Researcher: A leucine on a loop of the target, a PH domain-containing protein from Halolamina, meets several aromatic side chains of a 64-residue minibinder.

Target: MVRRTEETEERVDSRPSDSDKQGWIATLEELHALAEERRADGWTVLTTQAGDTAPVPPETGDTDRFGLVHVVPGDDADELTELLADGTIDEFEAYRRTVNATCFLITELRDTERRECVLVATAYDLGEADALASHAADVGHIYTRIRRLDGTPVAEIRHEAYEKLLPASTTE

Starting binder: MSRFLSDEDIERLASRLPRRPSLEAIQRLYREVGVDEDEFFLILSYIRNGGDFELAYALYRRRR

The predicted pose of the binder on its target:
């Protein structure tokens, strides 16, 4: 009888250091400062803190939707769905800072016609992004994907200037 | 502020995930726990903040 092997990967100790905690606090301070600045400039702003972000290369996810996948709170997902129902994201910007092996990232998604923007704050592990970064270098783009905890898709935005979201691969 | 999971329950559940869990692992645990979406995000915040309940709770409440 062939038994399915239960796969239990050894976990890397990933408890955040004091500098990682400070990096996250600084990221949230920047998130709020950006939101205030945009609102003062006449933008409607939705901010969200992703509860988790996974770099997803083609082989571990859908081949067509490789990128950074953010899981966001349900209230934010609802607001984002309403914002995107009548609009089109046509510009993006990224603000990132690396501390140790952690990339702290704010992704700004803009609808310039409606003057609406979404700011997504997150952190992801650079060591888990190598496969995605290598694939992005080959094809020239990645996606930002936003979803709910239950997997319901909320948004999917293709990025040509993917390097704003990912540091260059260090292989080669 | 009312929570349905004790601090001990949050610690136990968080220990089943690495710091940056896969999407499948998050979905599996969410379905297993059976708490509402917002309460589950408190578990995720706890993991990100190194098991610091005071910080996790404060930062989660300021997300808006």
């Amino acid at each position: 009888m062939v038994r399915r092997t239960e796969e239990t990967e050894e976990r890397v100790d990933s408890r955040p250091s004091d500098s990682d905690k400070q990096g996250w606090i600084a990221t949230l301070e920047e998130l709020h400062a950006l939101a205030e600045e945009r609102r003062a400039d006449g933008w409607t702003v939705l901010t969200t803190q992703a509860g988790d972000t996974a770099p997803v290369p083609p082989e571990t996810g859908d081949t067509d939707r490789f990128g950074l996948v953010h899981v966001v709170p349900g209230d934010d997902a609802d607001e984002l769905t309403e914002l995107l129902a009548d609009g089109t994201i046509d510009e993006f910007e990224a603000y990132r800072r690396t501390v140790n092996a952690t990339c702290f990232l704010i992704t700004e998604l803009r609808d310039t016609e409606r003057r609406e923007c979404v700011l997504v704050a997150t952190a992801y592990d650079l060591g888990e992004a190598d496969a995605l970064a290598s694939h992005a270098a080959d094809v020239g783009h990645i996606y930002t994907r936003i979803r709910r905890l239950d997997g319901t898709p909320v948004a999917e935005i293709r990025h040509e200037a993917y390097e704003k979201l990912l540091p260059a691969s260090t292989t080669e | 502020m009312s929570r349905f999971l004790s601090d001990e329950d949050i610690e136990r559940l968080a220990s089943r995930l690495p710091r940056r869990p896969s999407l499948e692992a998050i979905q599996r645990l969410y379905r297993e726990v059976g708490v509402d979406e917002d309460e589950f995000f408190l578990i995720l915040s706890y993991i990100r903040n190194g098991g610091d309940f005071e910080l996790a709770y404060a930062l989660y409440r300021r997300r808006r």

Modeller: All structures and binding outcomes here are predictions, unsupported by experiment. Each mutant is compared with the working design, the best binder so far.

Researcher: The binder's F41, in helix 3, rests against the target's G51, V71, V72, P73 and L149. Could F41W give a tighter predicted hold?

Modeller: No, a looser one, with no reliable placement on the target. The larger indole probably overfills this hydrophobic hollow.

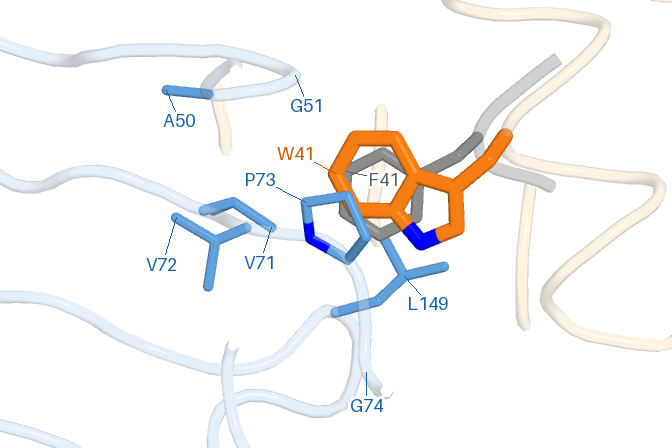
F41W near target G51, V71, P73 and L149, with the old side chain gray, the new one orange and target residues blue. Here and below, any dashes link polar atoms that lie close in one sampled model; the text goes by what most predictions agree on, which may be fewer bonds.

Researcher: Y30, in helix 2, also touches target L149. Does predicted binding go down with Y30L?

Modeller: Yes, it goes down, and the binder's position is uncertain. Leucine may cover L149 less well than a broad ring.

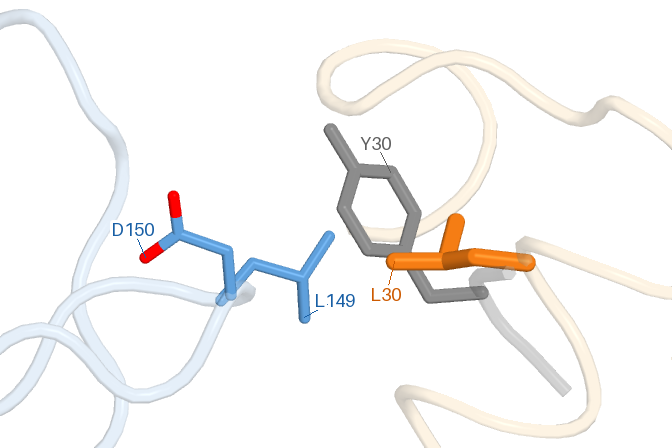
Y30L near target L149 and D150.

Researcher: R62, in helix 4, only grazes target H32. How would you classify the predicted effect of R62N on binding?

Modeller: Greatly increased, so this becomes the working design. N62 makes no lasting target contact. Elsewhere, binder R20 meets target D125, and binder D38 no longer sits close to the like-charged target D75. That relief may help, but the contacts hardly explain so large a gain.

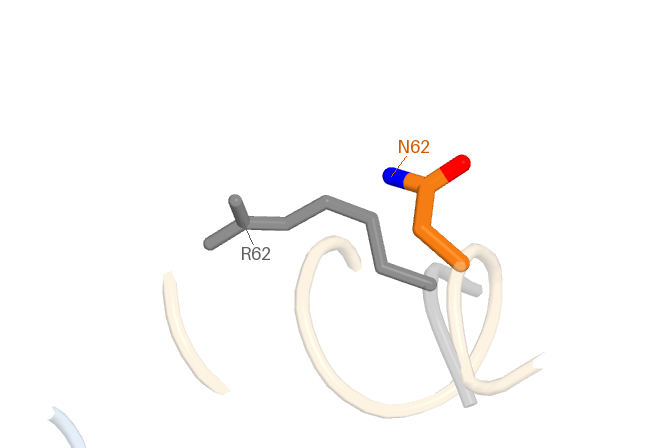
R62N, with no target residue close enough to draw.

Researcher: In this new background, Y30 still touches target L149. Is Y30L predicted to gain affinity now?

Modeller: No, it reduces it sharply. L30 reaches L149, as does binder I26, but binder L23 loses target A54 and V69. The smaller side chain may let helix 2 settle differently.

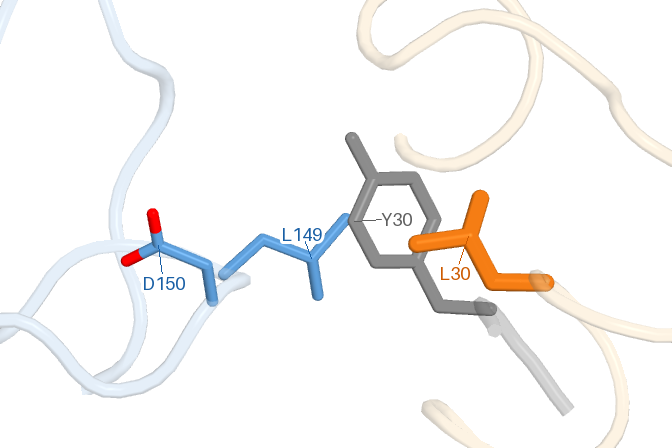
Y30L in the R62N background, near target L149 and D150.

Researcher: I26 lies against target D52. Is modelled binding impaired by I26V?

Modeller: No, it's preserved. Valine keeps that contact, so the extra carbon seems dispensable. Without a gain, the working design keeps isoleucine.

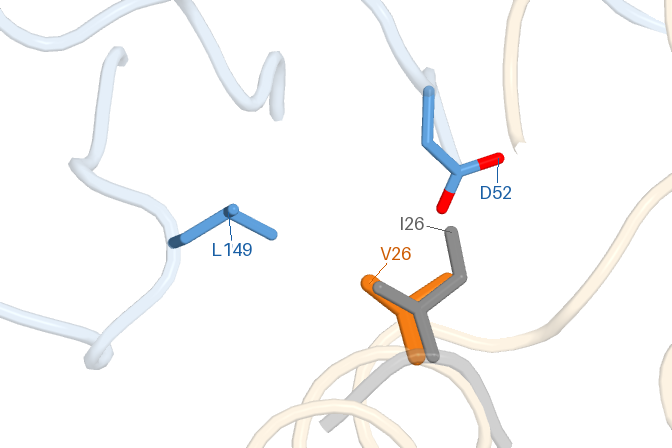
I26V near target D52 and L149.

Researcher: E37, in helix 3, leans on target L149. Could E37D tighten the predicted hold?

Modeller: No, the hold stays similar, and E37 remains. Aspartate trades the L149 contact for a hydrogen bond to the backbone of target G74, apparently an even exchange.

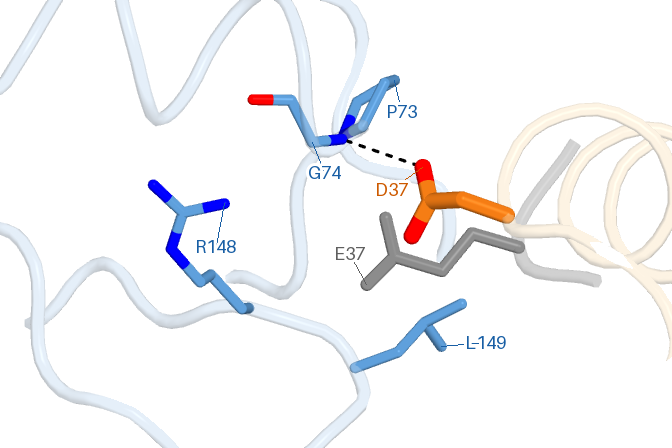
E37D near target G74, R148 and L149.

Researcher: R48 lies against target W24 and hydrogen-bonds to the backbone of target A50. Does predicted binding fall with R48F?

Modeller: Yes, steeply. The ring touches W24 and A123 but cannot donate a hydrogen bond. Hydrophobic contact alone seems insufficient here.

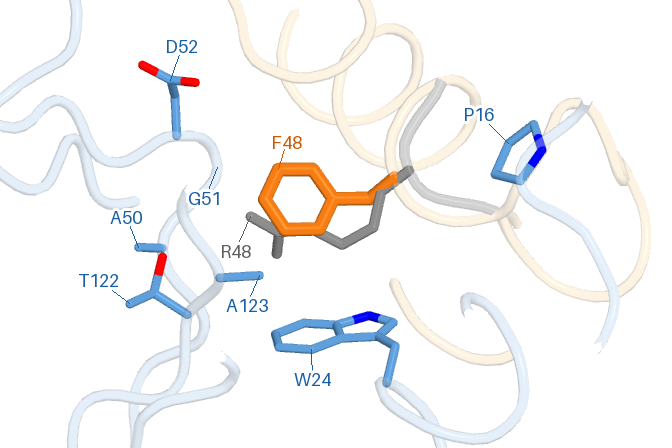
R48F near target W24, A50 and A123.

Researcher: Back at E37, beside target L149, is binding predicted to increase, decrease or stay unchanged with E37F?

Modeller: It decreases greatly, and no dependable complex emerges. Since both acids work, this spot probably prefers a polar side chain to a bulky ring.

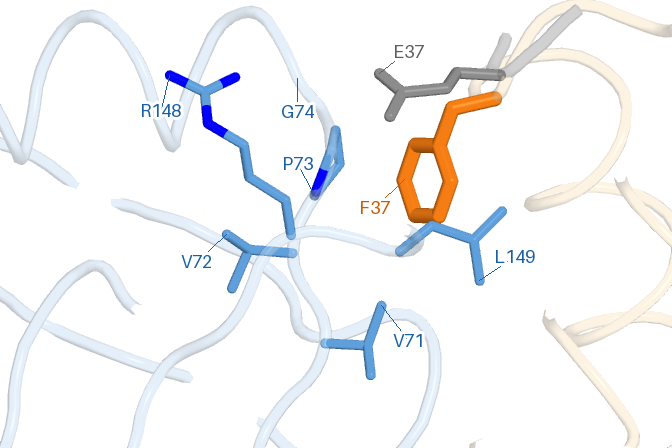
E37F near target P73, G74 and L149.

Researcher: P21, in a binder loop, just brushes target D52. Does P21H improve predicted affinity?

Modeller: No, it reduces it. Histidine touches and hydrogen-bonds to D52, and its backbone bonds to target E128, while binder R64 loses a salt bridge to target E79. Giving up proline's rigidity may cost more than the new bonds return.

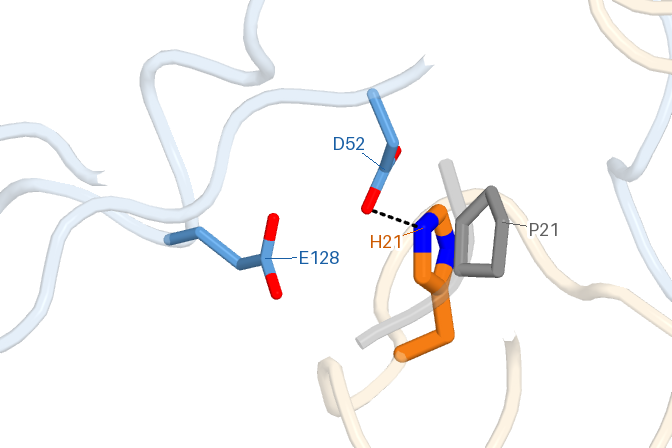
P21H near target D52 and E128.

Researcher: R48K keeps the positive charge of the residue touching target W24 and A50. Is predicted binding impaired?

Modeller: Yes, impaired. Lysine retains W24 but, like phenylalanine, lacks the bond to A50. That suggests arginine's reach and hydrogen-bonding guanidinium matter beyond its charge.

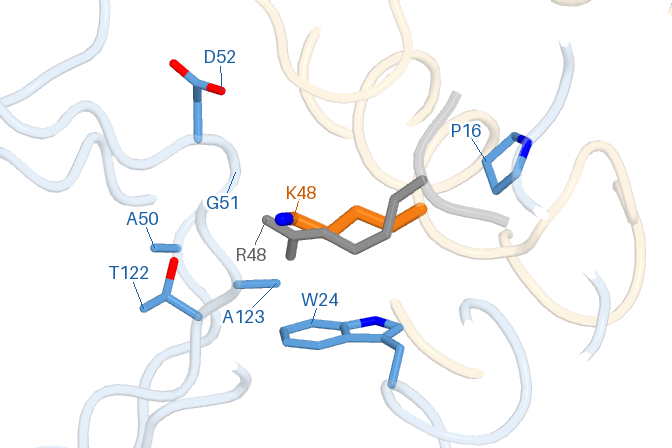
R48K near target W24, A50 and G51.

Researcher: L59, in helix 4, contacts target L28. Could L59D make the modelled grip tighter?

Modeller: No, it stays similar, so leucine is retained. Aspartate still touches L28 and hydrogen-bonds to target W24, while binder R63 and R64 lose salt bridges to the target. The gains and losses may cancel.

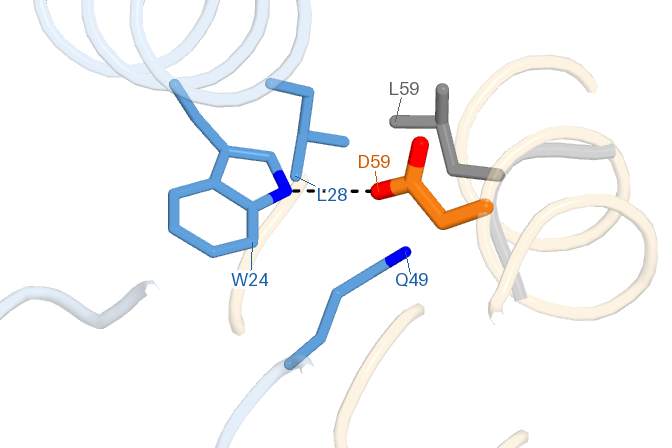
L59D near target W24, L28 and Q49.

Researcher: L44, in helix 3, sits over target G51. Does predicted binding drop with L44R?

Modeller: Yes, drastically, with no trustworthy binding position. Glycine leaves a flat patch of backbone where a long, charged side chain is probably hard to accommodate.

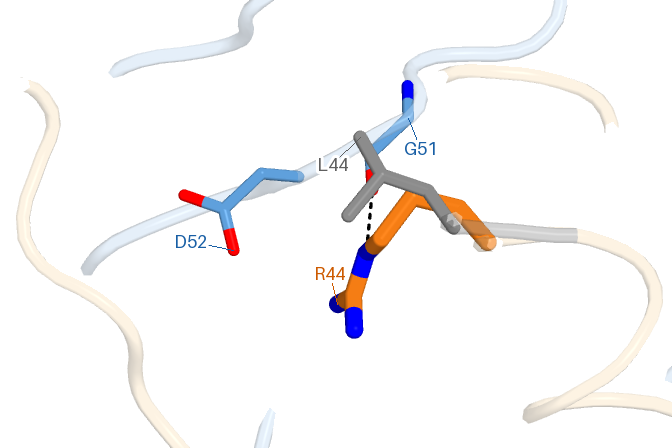
L44R near target G51 and D52.

Researcher: And L44F, replacing that same leucine over target G51: how do you classify its predicted binding?

Modeller: Decreased, though less than with arginine. The ring touches target G51, D52 and L149, but binder D38 again approaches target D75. Leucine's size seems to fit better, despite making fewer contacts.

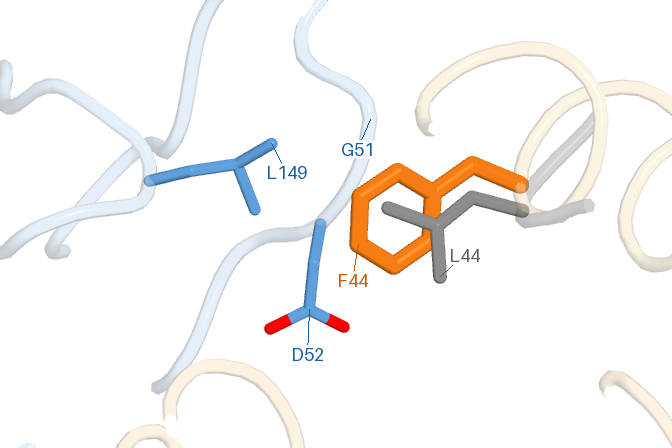
L44F near target G51, D52 and L149.

Researcher: F40 is another ring against target L149. Is F40N a predicted gain in affinity?

Modeller: No, a large loss, and the binder has no convincing placement. A small polar amide probably leaves L149 poorly covered.

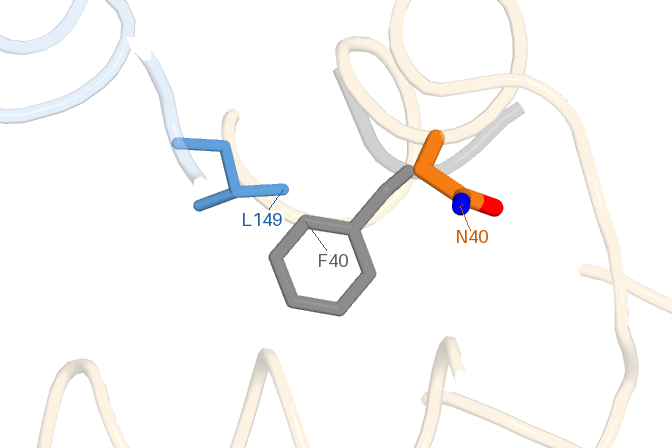
F40N near target L149.

Researcher: Returning to F41, in the hollow between target G51, P73 and L149, does F41Q impair predicted binding?

Modeller: Yes, it does. Glutamine keeps P73 and L149 and hydrogen-bonds to the backbone of V72, but loses G51 and V71. Given the tryptophan result too, the hollow seems to suit phenylalanine's particular shape.

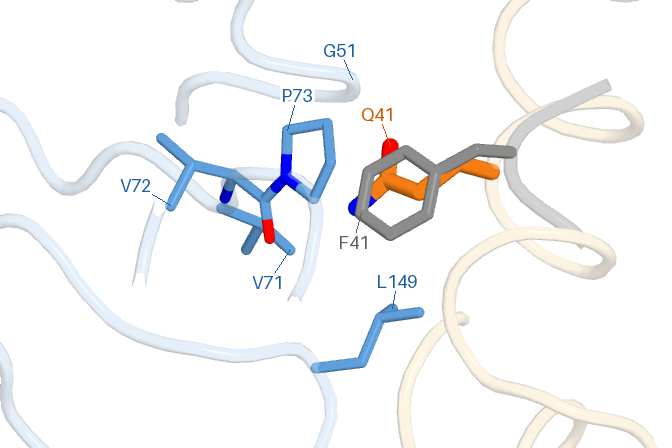
F41Q near target V72, P73 and L149.

Researcher: F40W enlarges the other helix 3 ring on target L149. Could the predicted hold be tighter?

Modeller: No, much looser. Tryptophan still touches L149, but binder L23 moves from target A54 and V69 to V71. The extra bulk may displace helix 2, so being aromatic is apparently not enough.

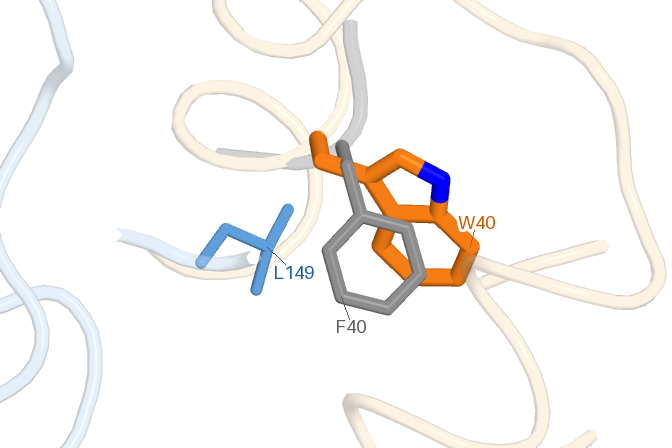
F40W near target L149.

Researcher: The binder's loop residue R20 touches target D125. Does predicted binding go down with R20F?

Modeller: No, it goes up, and the mutation joins R62N in the working design. The ring lies across target T102, A123, Y124 and D125, while binder P21 gains target D52 and binder R48 adds target G51 and A123. A flat ring probably covers these strands better than a flexible arginine.

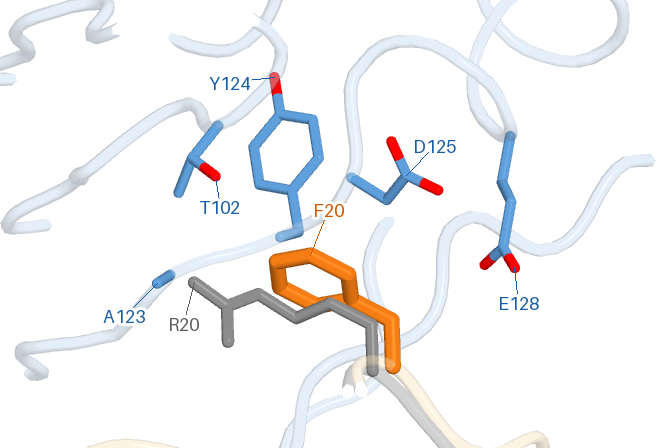
R20F near target T102, A123, Y124 and D125.

Researcher: F53, in helix 4, has no consistent contact with the target. How would you classify predicted binding with F53M?

Modeller: Increased, so it is kept. Methionine makes no lasting target contact either, but binder R48 gains target T122, and the backbone of binder L59 hydrogen-bonds to target Q49. The effect is probably indirect, perhaps through the binder's own packing.

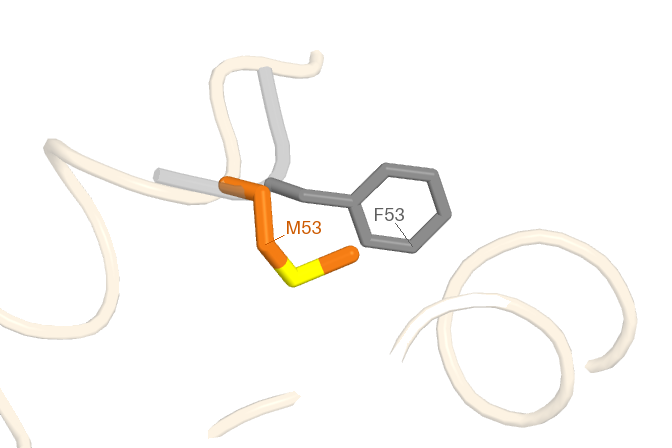
F53M, with no target residue close enough to draw.

Researcher: Which design is best overall?

Modeller: The one carrying R62N, R20F and F53M. Its predicted binding is far better than the starting design's, and its interface is modelled with confidence.

Final binder: MSRFLSDEDIERLASRLPRFPSLEAIQRLYREVGVDEDEFFLILSYIRNGGDMELAYALYRNRR

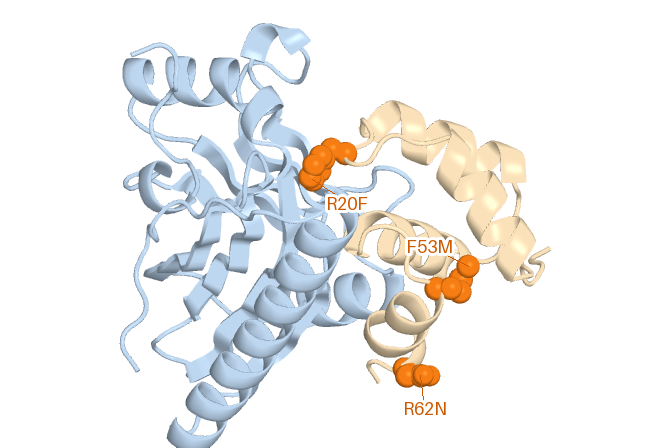
The final complex, with the target pale blue, the binder pale orange and side chains that differ from the start as orange spheres.

Researcher: What does this target want from a binder?

Modeller: The predictions favor closely fitted hydrophobic side chains: Y30 and F40 around target L149, F41 in the hollow beside target V71 and P73, L44 over target G51, and F20 across target T102 and A123 to D125. They also favor arginine at binder position 48, lying against target W24 while bonding to the backbone of A50 and G51, and proline at binder position 21.

Binder position 26 tolerates valine, and positions 37 and 59 tolerate aspartate. N62 and M53 are favored despite lacking steady target contacts. The predictions argue against larger or polar replacements at binder positions 40, 41 and 44, leucine at 30, and a bulky ring at 37, even when a replacement adds contacts.